# Side-chain swaps in a minibinder against shikimate kinase

The target was shikimate kinase from Brachybacterium.

Target sequence: MTGPLAILIGPMAAGKTSVGRALASRLEVPFADLDALIVEADGRSIPEIFAADGENTFRELEAATLARALLEHPGILSLGGGAPMHPASAERLRGGPVIWLDVDEAIAARRLAHGSGRPLLQGEDPMGRWRELARERSPRYRELAALRIDAGHGSPARVARAILGTLQLEPRTRPDQAAHAHQRTQSARPAQPTPLNRPEKETS

Starting binder sequence: MSRRERVRARLERMTEDEIYEELRERFGPDMALYMMYTGAAASHSDNPALARRAYIEEAVRAILAQDARRRRAR

This is the structural model for those sequences.
């Protein structure tokens, strides 16, 4: 088995880390965040690399780190919002198990404010830039994603269950019929309301 | 006072809006949002004082690195 079981993409505040940890825990596989892998390999924080060496150098390091992770990481891998934009990275991700965690601006704004413990900055500029990036990047996320999941509602655990149910990564929940290996097969649509999954089967 | 201490002291006196504006001017809005909301600050989401301290320390390191790069480029 080579490479990740799932690769999470999406904008800032989509919950890639928390959903990725929840998904990895349920599948009993490791979790890695690409930014953390960059920091581990380079020794400097992302802002330090960016400031000292410039954005182009950072984006090339990001792409090289992704290429290595795609060969070596066996679990759940989350990417920074800009990582899929590099052309070589997009090529390497195409056809892979890419999951787009989608979130709308209002929910992203609340998450950024609550996750930091600080009020949202005044004015439109921080969320205006988030909106612009989301609009610019969404076509690439749509191109690469094998699956789009609404990550704006519910806990990280609920989103992870929705992913599992959609991908049918768990056996069915009927213990008396454990002899048949169930595959819960339900249709899915672009919005992925995930009626095909049975989220409650996550208990224990 | 060291250069690091001067930069830190200056940022410590600023509001979050003022810090954002400086980071945006220096590094662009994407990196400014990253530093203040997702980088080192994100590991302290239940403690605003630690989150602020974390992003200020990250900003100090980035500012010093940028300034050193600019000195070398001359």
């Amino acid at each position: 088995m080579t490479g990740p079981l799932a690769i999470l993409i999406g904008p800032m505040a989509a919950g890639k880390t928390s959903v990725g940890r929840a998904l990895a825990s349920r599948l009993e596989v490791p979790f890695a965040d690409l930014d953390a892998l960059i920091v581990e390999a380079d020794g400097r924080s992302i802002p330090e690399i960016f400031a000292a060496d410039g954005e182009n150098t950072f984006r090339e390091l990001e792409a090289a780190t992704l290429a290595r992770a795609l060969l070596e990481h066996p679990g759940i891998l989350s990417l920074g919002g800009g990582a899929p934009m590099h052309p070589a990275s997009a090529e390497r991700l195409r056809g892979g198990p890419v999951i787009w965690l989608d979130v709308d601006e209002a929910i992203a704004a609340r998450r950024l404010a609550h996750g930091s413990g600080r009020p949202l900055l005044q004015g439109e500029d921080p969320m205006g830039r988030w909106r612009e990036l989301a609009r610019e990047r969404s076509p690439r996320y749509r191109e690469l994603a094998a699956l789009r999941i609404d990550a704006g509602h519910g806990s990280p655990a609920r989103v992870a269950r929705a992913i599992l149910g959609t991908l049918q990564l768990e056996p069915r929940t009927r213990p008396d019929q454990a002899a048949h290996a169930h595959q819960r097969t339900q249709s899915a649509r672009p919005a992925q309301p995930t009626p095909l999954n049975r989220p409650e089967k996550e208990t224990s | 006072m060291s250069r690091r201490e001067r930069v830190r002291a200056r940022l410590e006196r600023m509001t979050e809006d003022e810090i954002y504006e400086e980071l945006r001017e220096r590094f662009g809005p994407d990196m400014a949002l990253y530093m203040m909301y997702t980088g080192a600050a994100a590991s302290h989401s239940d403690n605003p004082a630690l989150a602020r301290r974390a992003y200020i320390e990250e900003a100090v390191r980035a500012i010093l690195a940028q300034d050193a790069r600019r000195r070398r480029a001359r």

All structures and binding effects described here were predicted by computation, and experiments might show something different.

## E58K

Swapping binder E58 for lysine left the ranking about level with the starting design, which remained the parent. The glutamate, in helix 4, had rested against target P47. The lysine design could not be placed reliably on the target, so the structural effect of reversing the charge was unclear.

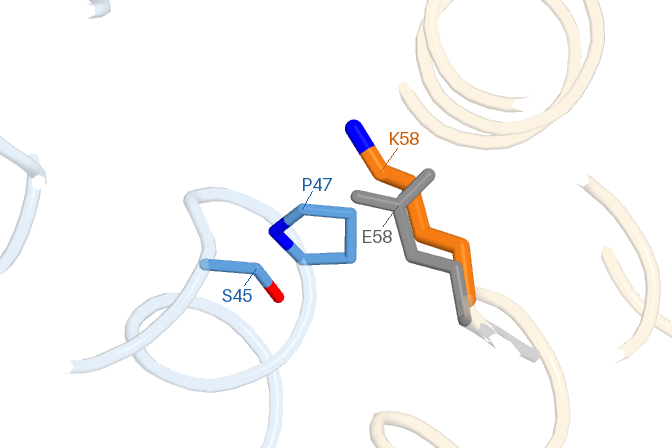
E58K laid onto the parent's pose, with the old side chain in gray, the new one in orange and target S45 and P47 in blue. The close-ups each come from a single predicted structure, whose polar contacts are dashed; the discussion ignores those that don't recur across predictions.

## R72E

Predicted affinity was essentially unchanged by R72E, and the swap was not kept. Binder R72, near the end of helix 4, had only grazed target A52, which may explain the indifference to its charge. The pose with glutamate was uncertain.

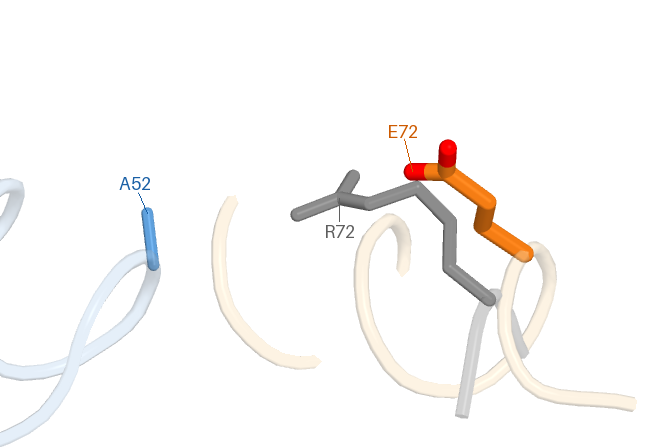
R72E beside target A52.

## L33M

The L33M design ranked about the same as the parent, so leucine stayed. In binder helix 3, L33 had touched target M12 and P126, whereas methionine met M12, R129 and W130. Binder D30 gained a salt bridge to target R129, but hydrogen bonds from binder D17 to target Q122 and from the binder M36 backbone to target R118 disappeared. These changes may have offset one another.

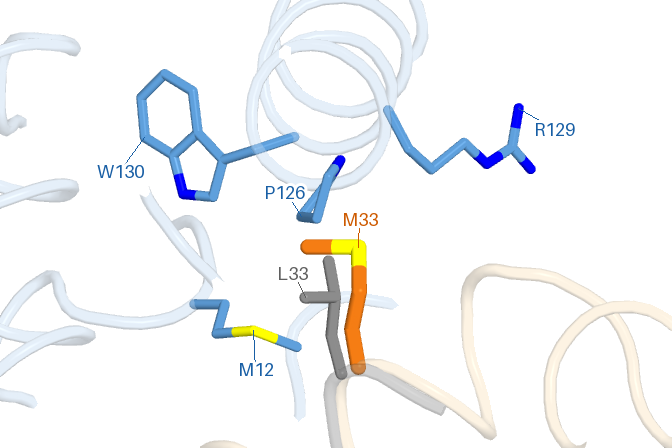
L33M among target M12, P126, R129 and W130.

## Y37D

Y37D was predicted to impair binding and was dropped. The helix 3 tyrosine had lain against target L112, S116 and L121. A short, charged aspartate probably suited this leucine-rich surface poorly, although no dependable pose was available to support that reading.

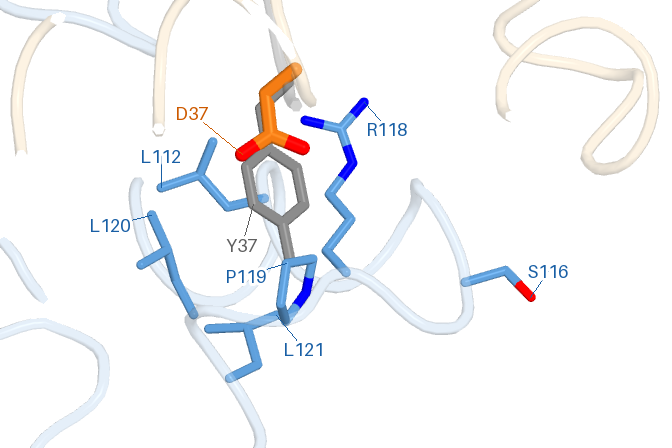
Y37D with nearby target residues, including L112, S116 and L121.

## S45K

Predicted affinity rose sharply with S45K, and this design became the parent. In the binder loop between helices 3 and 4, serine had contacted target G115, and the longer lysine reached S116 as well. Binder M36 and R69 gained contacts with target R118 and D53, respectively, while binder E16 and P48 lost their packing against target R118 and G117. The benefit may have come from this broader adjustment rather than from the added charge.

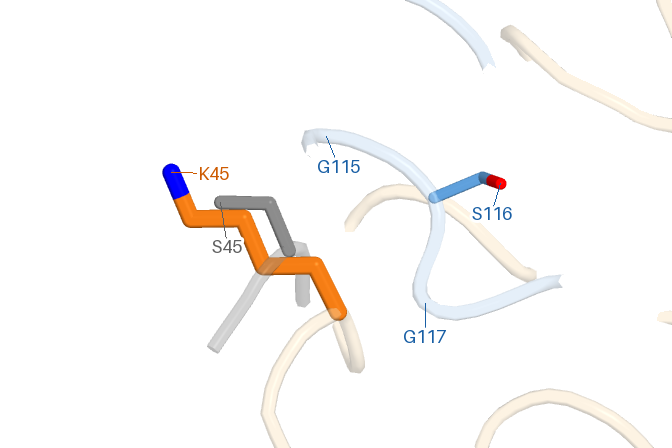
S45K beside target G115, S116 and G117.

## Y20F

The Y20F design was predicted to bind more tightly and replaced the parent. In binder helix 2, tyrosine had touched target L121 and P126, while phenylalanine sat against D125, P126 and R129. Binder R24 also came into contact with target R129. Removing the hydroxyl plausibly let the ring settle more favorably beside the proline.

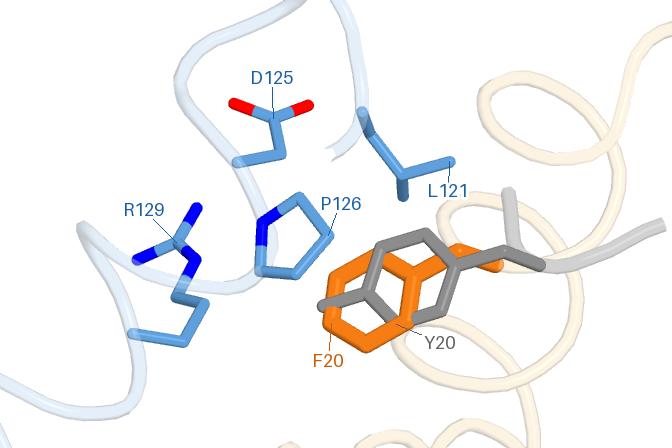
Y20F with target L121, D125, P126 and R129.

## A51L

A51L ranked far worse than the parent and was discarded. Binder A51, in helix 4, had made a backbone hydrogen bond to target R118, whereas leucine instead pressed against target G115 and S116. Among other shifts, binder M36, K45 and R24 lost packing against target R118, S116 and R129, respectively, although binder K45 gained a backbone hydrogen bond to target G115. The larger side chain probably crowded this stretch of the target.

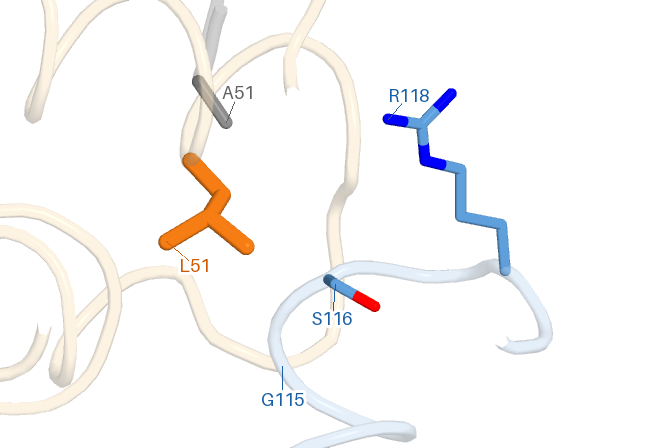
Binder A51L near target G115, S116 and R118.

## E58Y

With E58Y, predicted affinity fell steeply, and the parent was retained. Binder E58 had contacted target P47. Aromatic rings often stack well on proline, but this design yielded no trustworthy pose. The ring may have been too bulky for the site.

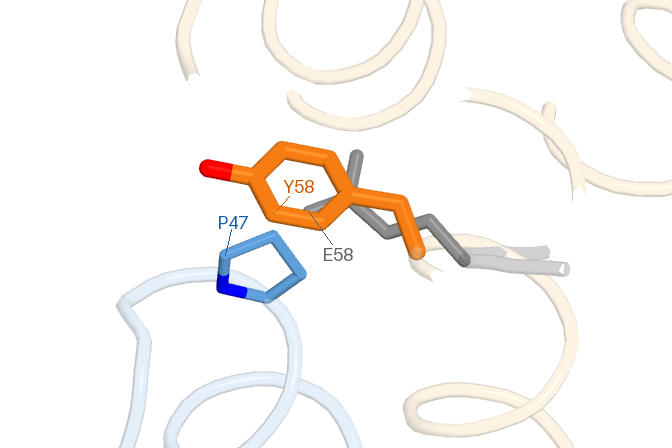
E58Y next to target P47.

## Y34K

The Y34K design was predicted to bind much more weakly and was set aside. Binder Y34, in helix 3, had covered target I46 and P47. The lysine design's placement was uncertain, but a flexible, charged chain was probably a poor substitute for a broad ring on this nonpolar patch.

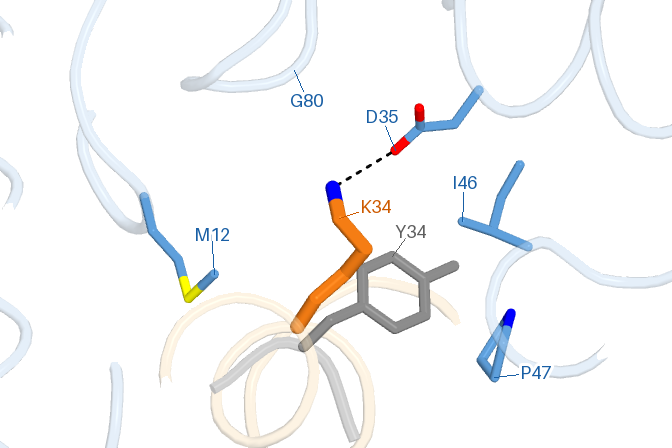
Y34K with surrounding target residues, including M12, D35, I46 and P47.

## R24V

R24V was predicted to improve binding and was carried forward with S45K and Y20F. The helix 2 arginine had lain against target R129, bringing like charges together, whereas valine only brushed it. Binder E21 now formed a salt bridge with R129 and touched target D125. Farther away, binder R69 exchanged packing against target A52 for a hydrogen bond to the target A51 backbone. Replacing repulsion with attraction at R129 was the likeliest source of the gain.

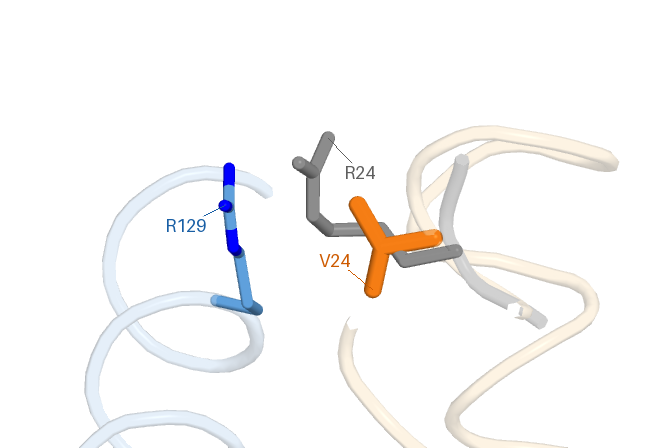
R24V beside target R129.

## K45A

K45A made little difference to predicted affinity, and lysine was kept. Alanine in the binder loop retained the contact with target S116 but lost the one with G115. This suggested that neither the charge nor the length of lysine was essential in this parent, despite its earlier advantage over serine.

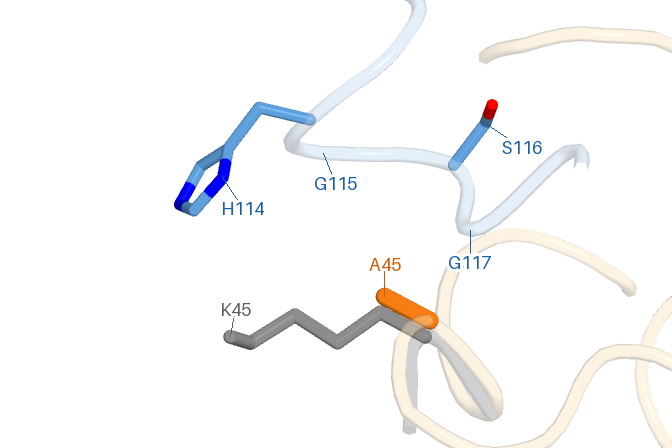
K45A alongside target H114, G115, S116 and G117.

## K45I

The K45I design ranked worse and was not adopted. Like alanine, isoleucine touched target S116 and gave up G115, so the contacts did not explain the difference between them. Its branching close to the backbone may have suited the binder loop less well.

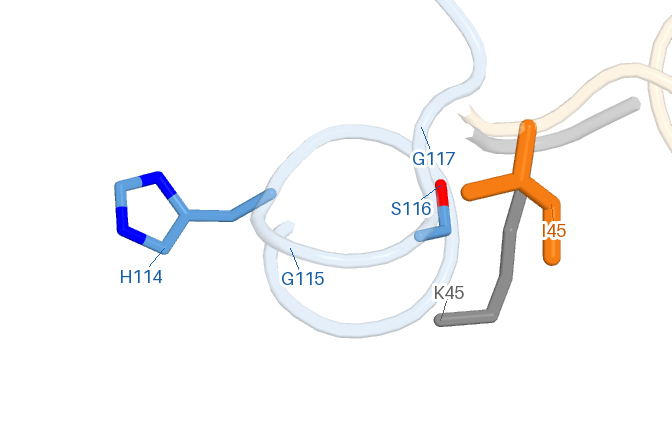
K45I alongside target H114, G115, S116 and G117.

## E58R

Predicted affinity fell with E58R, so glutamate stayed. Arginine still met target P47, and binder Y37 gained a contact with target S116. However, binder M31 lost its contact with target I46, and binder R69 lost its hydrogen bonds to the backbone of target A51 and A52. Since lysine had been neutral in an earlier parent, the bulky ends of arginine and tyrosine seemed a likelier problem than charge alone.

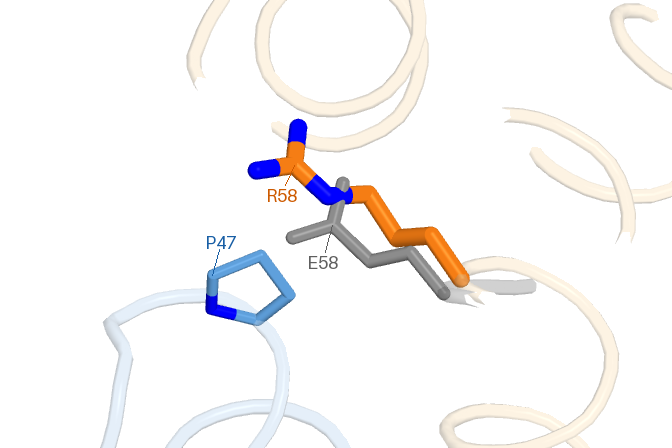
E58R next to target P47.

## R69D

The R69D design was predicted to bind more weakly and was dropped. From helix 4, binder R69 had hydrogen-bonded to the backbone of target A51 and A52 and leaned against D53. Aspartate made only a glancing contact with A52. It probably lacked both the reach and the hydrogen-bond donors for this site, and target D53 may have repelled it.

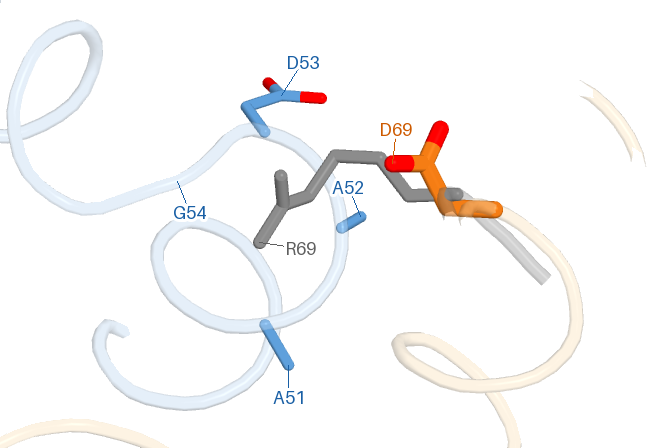
R69D with target A51, A52, D53 and G54.

## T38G

T38G ranked on a par with the parent and was not carried forward. At this helix 3 position, threonine and glycine both had only marginal contact with target M12. Binder E58 gained a hydrogen bond to target S45, and binder R61 and A62 gained packing against target E48 and P47. Meanwhile, binder E21 lost its packing against target D125 and its salt bridge to R129, and binder P29 lost target L133. The exchange appeared roughly even.

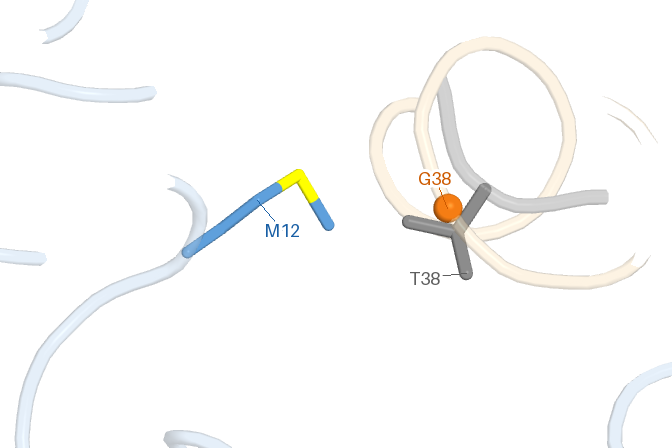
T38G near target M12.

## Y34E

Y34E was predicted to impair binding severely, and tyrosine was retained. Glutamate gave up the ring's contacts with target I46 and P47 and scarcely reached M12. Binder F27, Y37 and E58 also lost contacts with target F50, M12 and P47, respectively. Both charges had now fared badly at position 34, pointing to a need for the ring's nonpolar surface.

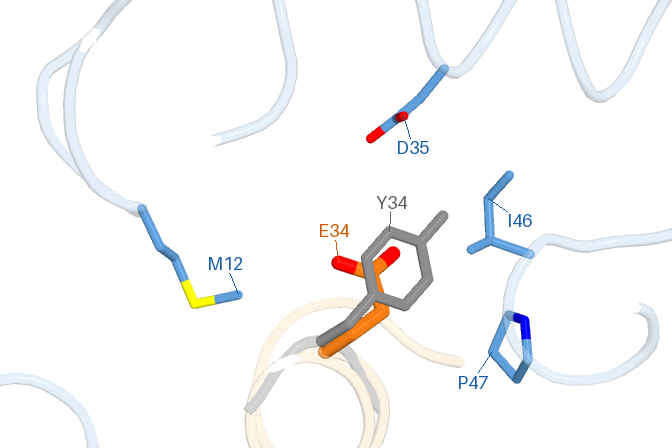
Y34E among target M12, D35, I46 and P47.

## F20V

F20V caused a large fall in predicted affinity and was rejected. Binder F20 had spanned target D125, P126 and R129, but valine made no consistent contact with the target. Packing between binder E21 and target D125, and between binder M36 and target L121, was also lost. Hydrophobicity alone was apparently insufficient without the reach of a ring.

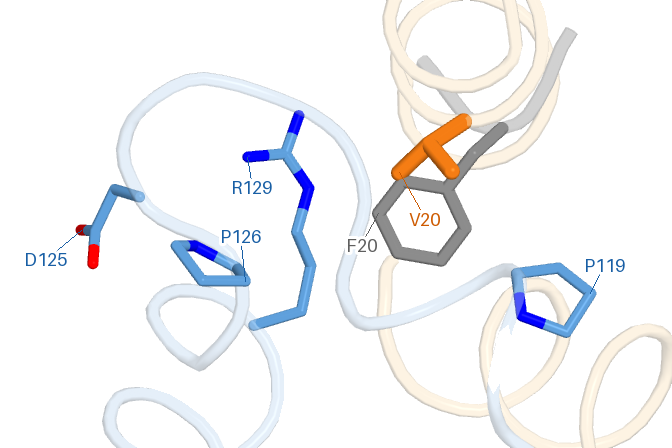
F20V with target P119, D125, P126 and R129.

## Y20F+R24V+S45K

The best design overall carried Y20F+R24V+S45K. It ranked far better than the starting binder, and its interface was modelled with confidence.

Final binder sequence: MSRRERVRARLERMTEDEIFEELVERFGPDMALYMMYTGAAASHKDNPALARRAYIEEAVRAILAQDARRRRAR

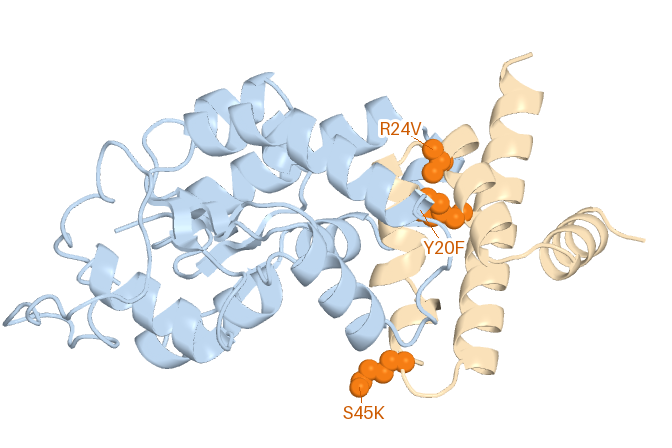
The whole final complex, with the target in pale blue, the binder in pale orange and the Y20F+R24V+S45K side chains as orange spheres.

## What the predictions favored

The predictions favored aromatic binder residues on the target's nonpolar patches: F20 against target P126 and its neighbors, Y34 over target I46 and P47, and Y37 against target M12, L112 and P126. Phenylalanine outranked tyrosine at position 20. Binder F27, M31, L33 and M36 extended this packing in the model, although only L33 was varied, and it tolerated methionine.

Around that core, the preferred binder had an uncharged valine at 24, leaving target R129 to pair with binder E21, and an arginine at 69 to hydrogen-bond to the target backbone at A51 and A52. Lysine or alanine suited binder loop position 45, while positions 38 and 72 tolerated the swaps tried. Modelled salt bridges also joined binder E16 to target R118, binder D30 to target R59 and R137, and binder R61 to target E48, but these binder residues were never swapped.

The predictions argued against charged residues at binder positions 34 and 37, a short side chain at 20, a positive charge at 24 and an acid at 69. They also disfavored serine or isoleucine at 45, leucine in place of the small alanine at 51, and bulky tyrosine or arginine at 58.